Interviewer: What surface does this antibody Fv cover?

Designer: It covers a set of strands and the neighbouring loops on a bacterial DUF2283 domain-containing protein, where charged side chains mingle with nonpolar ones. Every structure and binding outcome here is computed, and none is measured.

Interviewer: The target sequence is: MKFTYDPEADAAYFRLSKTRPQAAVEVREGVILHVTEHDKIVGIEILDAKSRLPIPALMKSPVADGAHSH

The starting design is: VH: QVQLVQSGAEVKKPGSSVKVSCKASGYTLGSLSIHWVRQAPGQGLEWMGEIKLRKGRADYNQRFKGRVTITADESTSTAYMELSSLRSEDTAVYYCARILGFPIKVPDIWGQGTLVTVSS VL: DIVMTQTPLSLSVTPGQPASISCRSSQSLVDSDGDNLLHWYLQKPGQSPQLLIYEASNRDSGVPDRFSGSGSGTDFTLKISRVEAEDVGVYYCMQYVQKPPTFGQGTKLEIK

Computed backbone of the complex, before any changes:
């Protein structure tokens, strides 16, 4: 799992898979699932992220994508 | 299923302005940005600028500073590029392209292009 | 600006033969996560550019496996193992490690 923050958009992304998403579905305001055509969740996008997430702590967290996605 | 649809071709005189629209459809907007890239006849691709639809914030290529204005209407999922003080050298096909912002900053869906011809 | 230089600028290839296109950048295209932010596009005659390869080596959905990308840092290669008639057009490399994003000059591929 890999965490990314875009300060210009104030949006954050939890990358759950190396696979590039084909679609994005907003499941509640500012919470967006990135999916493949087979409905696999490959990422989670959070809008207005600075007010919702501990961005500094998440930026420092070590994330091993290979260990998560297998 | 995801499309960017641009406004039609235009013929303009030198010194005038042109405004091209780019409507995104077929999915939730998220943090996507719309980028504008032009291609003069027989030439390569040149990035003009971008706008993030949700925030409305534009960034420009310095080469067009003062002549290009990029705007967006989030409610209609439409971006606009206006190029002023047109010259014959501005004759080109103008493309919009989408970047989702995540996970990778890559233009993955392109509009069909809008030919702008500047002639006296 | 990061300058992207493609070679050759033109290719004429017999169907079924391989093709190779080089893209060199004036600065490293590696981001803070170690990924190479170099992408390849094909613009077929009369069409918009379409994404082929993202992050140097990943084929986009629907792209035939005869296309492959390789390289890192400043030197990148797009290879077509067996050229087909539908592969004609202009190939562009593109970087977006920093603004402004920039493109190579293009490589025109033709069938002879």
């Amino acid at each position: 799992m890999k965490f990314t923050y875009d300060p210009e958009a104030d949006a954050a992304y939890f990358r759950l898979s190396k696979t590039r998403p084909q679609a994005a579905v907003e499941v509640r305001e500012g919470v967006i699932l990135h999916v493949t055509e087979h409905d696999k969740i490959v990422g989670i996008e959070i809008l207005d992220a600075k007010s919702r997430l501990p961005i500094p702590a998440l930026m420092k967290s070590p994330v091993a994508d290979g260990a998560h996605s297998h | 299923q995801v499309q960017l649809v641009q406004s039609g071709a235009e013929v303009k005189k030198p010194g005038s302005s042109v405004k091209v629209s780019c409507k995104a459809s077929g999915y939730t907007l998220g943090s996507l940005s719309i980028h504008w890239v032009r291609q003069a006849p027989g030439q390569g691709l040149e990035w003009m600028g971008e706008i993030k639809l949700r925030k409305g914030r534009a960034d420009y290529n310095q080469r067009f500073k003062g002549r290009v204005t990029i705007t967006a209407d989030e409610s209609t999922s439409t971006a606009y590029m206006e190029l002023s003080s047109l010259r014959s050298e501005d004759t080109a096909v103008y493309y919009c392209a989408r970047i989702l912002g995540f996970p990778i900053k890559v233009p993955d869906i392109w509009g069909q292009g809008t030919l702008v011809t500047v002639s006296s | 600006d990061i300058v992207m230089t493609q070679t050759p600028l033109s290719l004429s290839v017999t169907p079924g033969q391989p093709a190779s296109i080089s893209c060199r950048s004036s600065q490293s295209l590696v981001d803070s996560d170690g990924d190479n932010l170099l992408h390849w596009y094909l613009q077929k005659p009369g069409q918009s550019p379409q994404l082929l390869i993202y992050e140097a080596s990943n084929r986009d959905s629907g792209v035939p496996d005869r296309f492959s990308g390789s390289g890192s840092g400043t030197d990148f290669t797009l290879k077509i193992s067996r050229v087909e008639a539908e592969d004609v057009g202009v190939y562009y490399c593109m970087q977006y490690v920093q603004k402004p994003p920039t493109f190579g000059q293009g490589t025109k591929l033709e069938i002879k």

Numbering is sequential along each chain. Binder residues carry VH or VL, and all others belong to the target. Is the mutant VH Y27V + VH D108Q + VL Y54W + VL S61Y predicted to bind better, worse or the same as the start?

Designer: Worse, so the start remains the baseline. There, VH D108 forms a salt bridge with target R20, and VL Y54 rests against that arginine. Losing the charge may matter, but the mutant cannot be placed reliably, so its contacts offer no explanation.

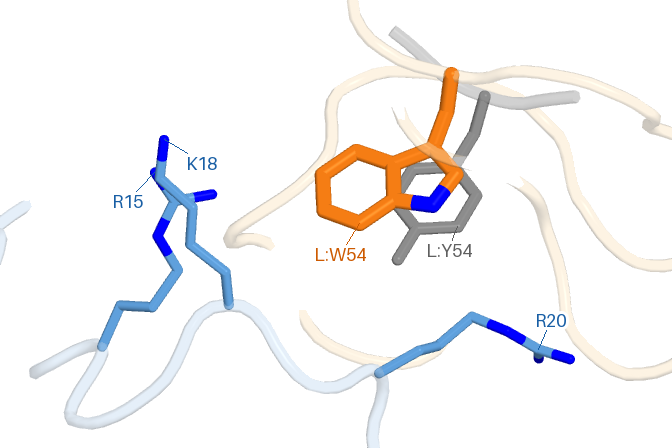
VL Y54W is shown with the old side chain gray, the new one orange, and target R15, K18 and R20 blue. Only one of the repeated predictions is pictured each time, with dashes for its possible hydrogen bonds; a bond that most other predictions lack is treated as absent in the text.

Interviewer: Does VH S31N + VH R57I + VH F102I + VH K105L make the binder stickier?

Designer: Yes, stickier by prediction, and it becomes the baseline. VH N31 keeps the backbone hydrogen bond to E45 and adds a hydrogen bond to D6. VH I57 settles against E8, while VH I102 keeps only Y13 of the phenylalanine's partners. The binder also shifts, bringing VH I104 onto R15 and R20, and no single mutation can take the credit.

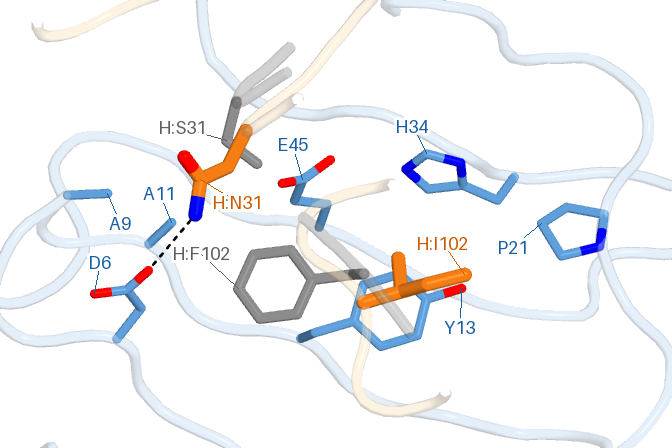
VH F102I + VH S31N are shown with target D6, A11, Y13 and E45.

Interviewer: Does VH I57Y + VH L105I + VH D108P + VL S61N enhance binding?

Designer: No, it reduces predicted binding. VH I105 reaches Y13, but VH P108 lies against R20 with no charge to pair with it, and VL N61 loses the serine's hydrogen bond to Q22. Those polar losses may outweigh the added packing.

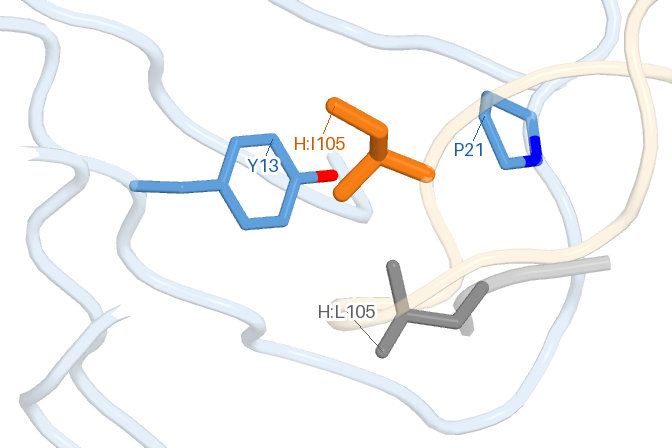
VH L105I is shown near target Y13 and P21, with the old binder laid onto the new pose.

Interviewer: True or false: VH K52T + VH P103D + VH V106K + VH D108G would cost some binding.

Designer: True, binding is predicted to drop. VH K106 gains a salt bridge to E45, but the bridges from VH K52 to D6 and E8 disappear, as does the one from VH D108 to R20. That appears to be a poor exchange of charge pairs.

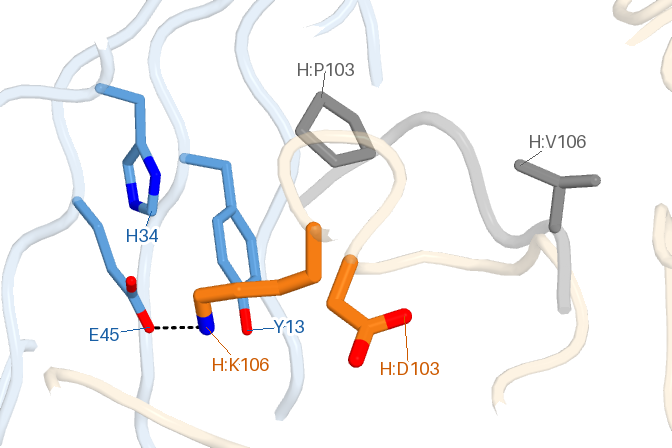
VH P103D + VH V106K are shown near target Y13, H34 and E45, with the old binder laid onto the new pose.

Interviewer: What happens to affinity with VH P103G?

Designer: Predicted affinity rises, and the glycine is carried forward. The proline lies against Y13 and R15, whereas glycine only grazes Y13. The binder repositions, bringing VH L100 onto A23 and A24 and breaking the bond from VH N31 to D6. Freedom from proline's ring plausibly lets the CDR-H3 loop settle better.

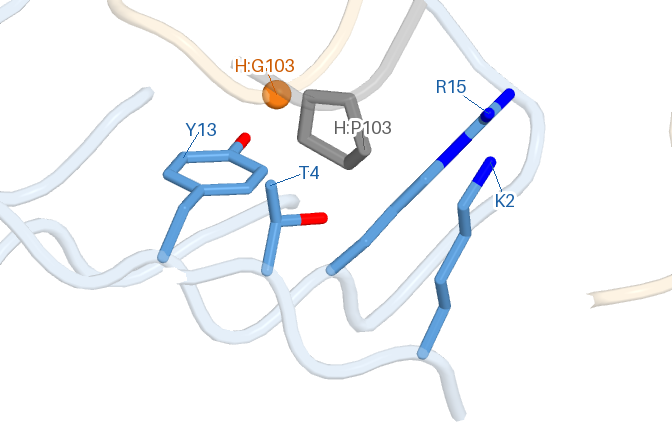
VH P103G is shown with target Y13 and R15.

Interviewer: Is VH R54Y + VH I104F + VL D33S better, worse or the same as that baseline?

Designer: Better in the prediction, and all three mutations stay. VH F104 extends the isoleucine's contacts with R15 and R20 to K18, T19 and P21, suggesting that a broad ring suits this loop. VH Y54 lies against A9 and L47, and VH G103 gains a backbone hydrogen bond to R15. The set improves despite losing the salt bridges from VH R54 to E26 and VL D33 to K2.

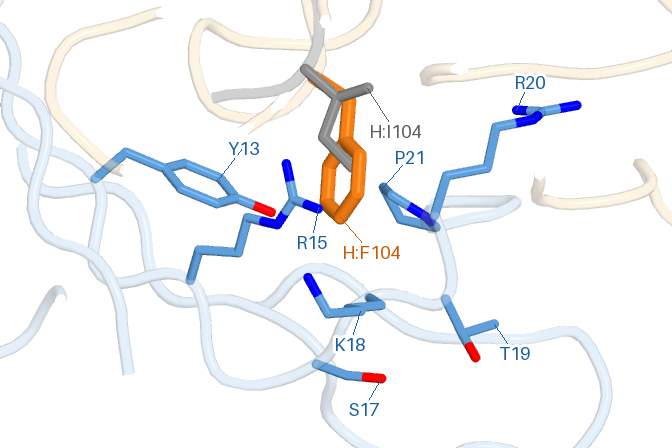
VH I104F is shown with target R15, K18, T19, R20 and P21.

Interviewer: Does VH F104H + VL D35E make it stickier?

Designer: No, it is modelled as less sticky. The smaller, more polar histidine keeps R15, R20 and P21 but lets go of K18 and T19. Meanwhile, VL E35 pairs with R15 instead of K2. Either change could contribute.

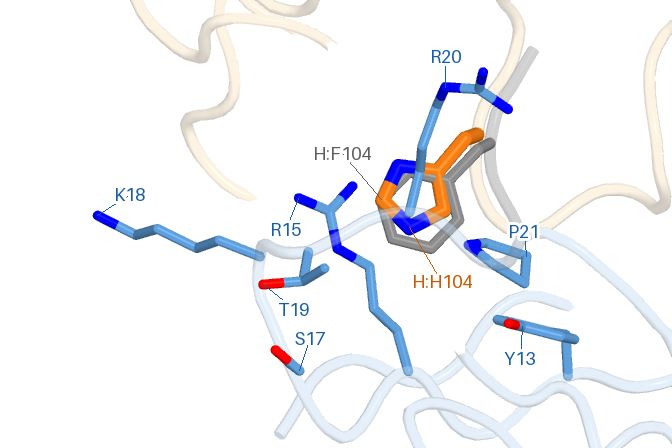
VH F104H is shown with target R15, K18, T19, R20 and P21.

Interviewer: Does VH G103P + VH F104L enhance binding?

Designer: No, it reduces computed binding. Proline touches K2, T4, Y13 and R15, but the backbone hydrogen bond to R15 goes. Leucine covers only R15 and R20. A stiffer backbone and poorer coverage of the target loop are both plausible causes.

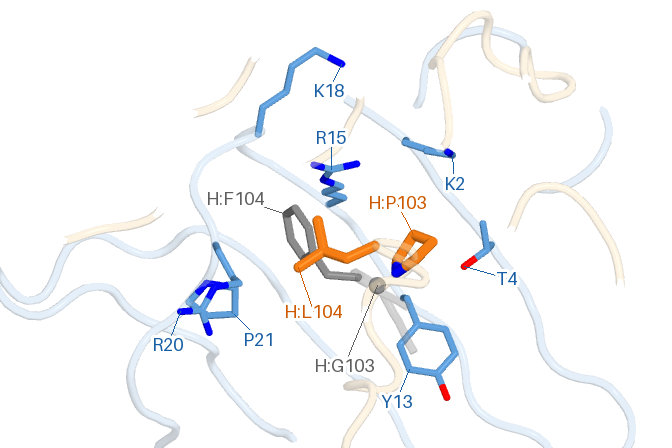
VH F104L + VH G103P are shown with target T4, Y13, R15 and R20.

Interviewer: True or false: VH G30V + VH I57Y + VH L100N + VH F104W would cost some binding.

Designer: True, some predicted binding is lost. Tryptophan still covers much of the loop, and VH V30 adds packing against E26, I32 and L47. However, polar VH N100 gives up the leucine's nonpolar contacts with P21 and A23, so the larger ring is not necessarily to blame.

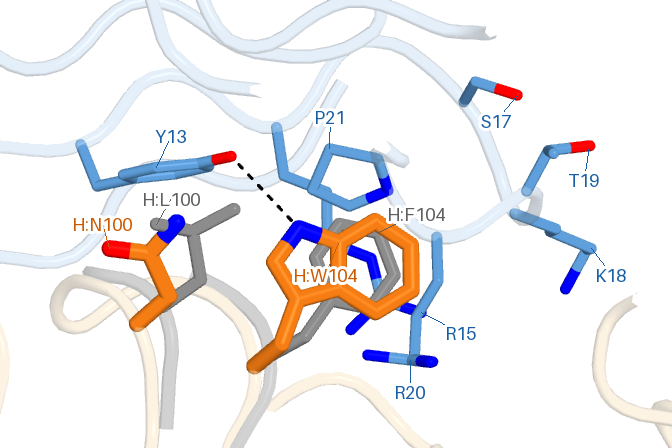
VH F104W + VH L100N are shown with target Y13, R15, R20 and P21.

Interviewer: What happens to affinity when VH G101S is introduced?

Designer: Computed affinity holds steady, and the baseline keeps its glycine, which just brushes H34 and E45. Serine meets Y13, while neighbouring VH G103 loses its hydrogen bond to R15. The effects may cancel, or both may be small.

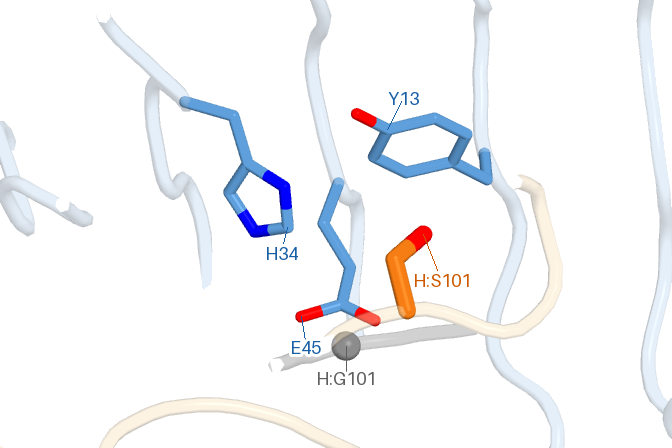
VH G101S is shown with target Y13, H34 and E45.

Interviewer: Is VH I57T + VH G103A + VH F104L better, worse or the same?

Designer: Worse, as modelled. VH T57 largely withdraws from E8 and A9, VH A103 touches Y13 but lacks the bond to R15, and VH L104 holds only R20. Thinner packing at separate patches probably contributes.

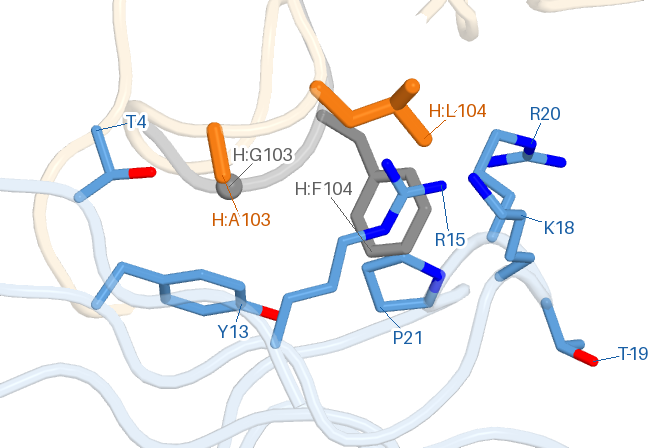
VH F104L + VH G103A are shown with target Y13, R15 and R20.

Interviewer: Does VH F104S + VL S32T make the binder stickier?

Designer: No, it is expected to be less sticky. Neither new residue keeps a lasting target contact. VL S32 only skims the target's tail to begin with, so the likelier cause is that little serine cannot replace phenylalanine across R15 and the K18 to P21 loop.

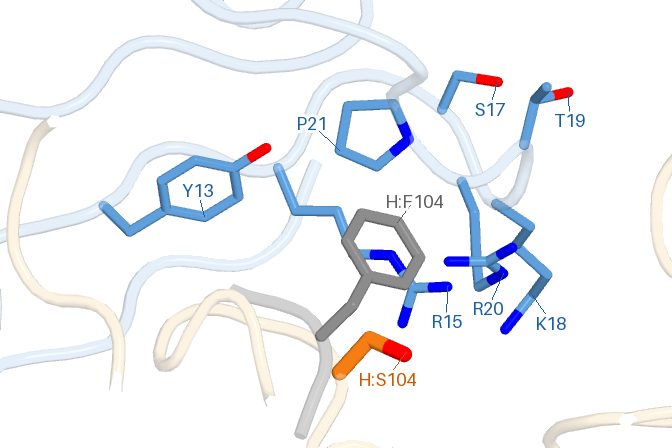
VH F104S is shown with target R15, K18, T19, R20 and P21.

Interviewer: Does VH P107F enhance binding?

Designer: No, predicted binding is unaltered, and the baseline stands. Neither proline nor phenylalanine engages the target consistently here, so the aromatic ring seems to have nothing to cover.

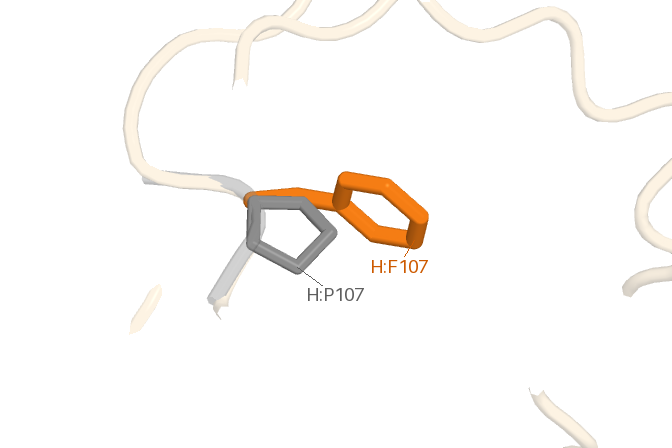
VH P107F is shown, with no target residue close enough to draw.

Interviewer: True or false: VH L32P + VL L29V would cost some binding.

Designer: False; it gains predicted binding and becomes the baseline. Neither position holds on to the target before or after. Elsewhere, VH L100 gains H34 and VH F104 gains Y13. An indirect adjustment of the loops is possible, but the contacts do not establish the cause.

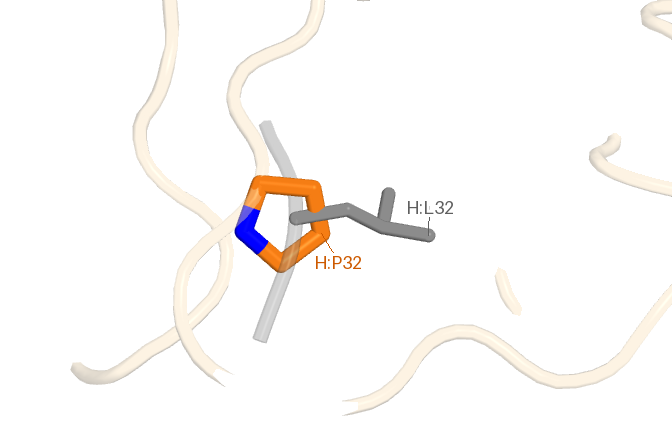
VH L32P is shown, with no target residue close enough to draw.

Interviewer: What happens to affinity with VH T28L + VH L100P + VH G101S + VL V97I?

Designer: Modelled affinity holds steady, and none is kept. VH P100 retains P21 but loses A23 and H34. VH S101 again meets Y13 as the bond from VH G103 to R15 disappears, while VH L28 and VL I97 stay off the target. Gains and losses may balance.

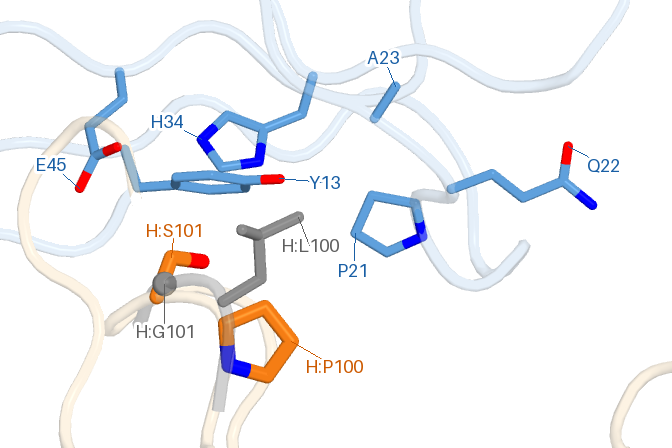
VH L100P + VH G101S are shown with target Y13, P21, A23 and H34.

Interviewer: Is VH V106Q + VL E55N + VL D60W better, worse or the same?

Designer: Far worse in the prediction. The salt bridges from VL E55 to R15 and VL D60 to R20 both vanish, and VH F104 slips off R15. Tryptophan lies against R20 but cannot balance its charge. Stripping acidic partners from both arginines is the likely problem.

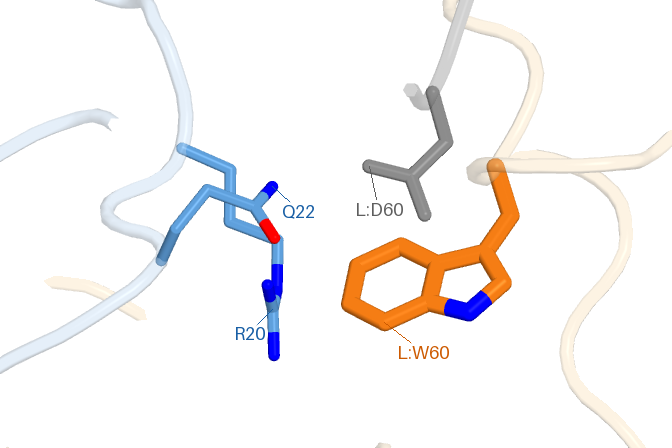
VL D60W is shown with target R20 and Q22.

Interviewer: Does VH D108I make it stickier?

Designer: No, less sticky by prediction. Isoleucine still rests against R20 but cannot form the salt bridge, and VH L100, VH G103 and VH F104 lose contacts too. This lone mutation suggests that packing cannot replace the acid, in keeping with the poorer mutants carrying glutamine, proline or glycine here.

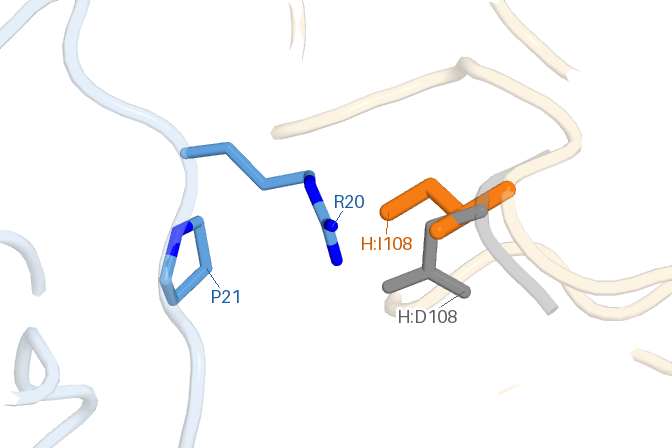
VH D108I is shown with target R20 and P21.

Interviewer: Which design comes out best overall?

Designer: The baseline carrying VH S31N + L32P + R54Y + R57I + F102I + P103G + I104F + K105L and VL L29V + D33S. It is predicted to bind far better than the start, with a confidently modelled interface.

Its sequence is: VH: QVQLVQSGAEVKKPGSSVKVSCKASGYTLGNPSIHWVRQAPGQGLEWMGEIKLYKGIADYNQRFKGRVTITADESTSTAYMELSSLRSEDTAVYYCARILGIGFLVPDIWGQGTLVTVSS VL: DIVMTQTPLSLSVTPGQPASISCRSSQSVVDSSGDNLLHWYLQKPGQSPQLLIYEASNRDSGVPDRFSGSGSGTDFTLKISRVEAEDVGVYYCMQYVQKPPTFGQGTKLEIK

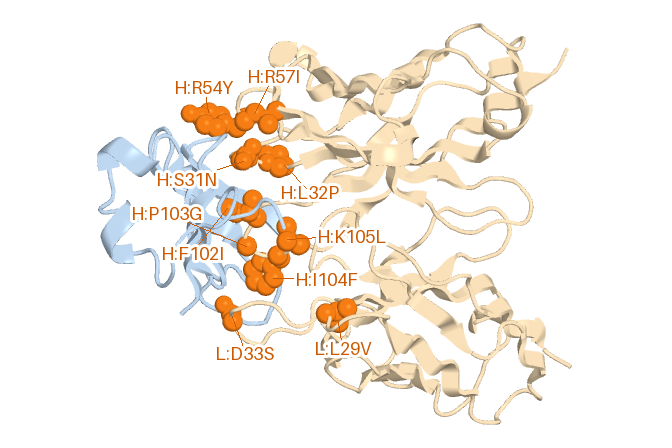
The final complex is shown with the target pale blue, the binder pale orange, and side chains that differ from the start as orange spheres.

Interviewer: What does this target want from a binder?

Designer: The predictions favor acids facing its arginines: VH D108 and VL D60 at R20, and VL E55 at R15. Further charge pairs join VL D31 and VL D35 to K2, and VH K52 to D6.

They also favor flexible VH G103 beside aromatic VH F104, which spreads over Y13, R15 and the K18 to P21 loop. Nonpolar VH L100, VH I102 and VH I57, along with aromatic VH Y54, supply the surrounding packing, though their separate contributions remain uncertain.

The predictions argue against neutralizing the arginines' partners, stiffening VH position 103, or swapping VH F104 for something smaller or more polar. New contacts elsewhere do not make up for those losses in these mutants.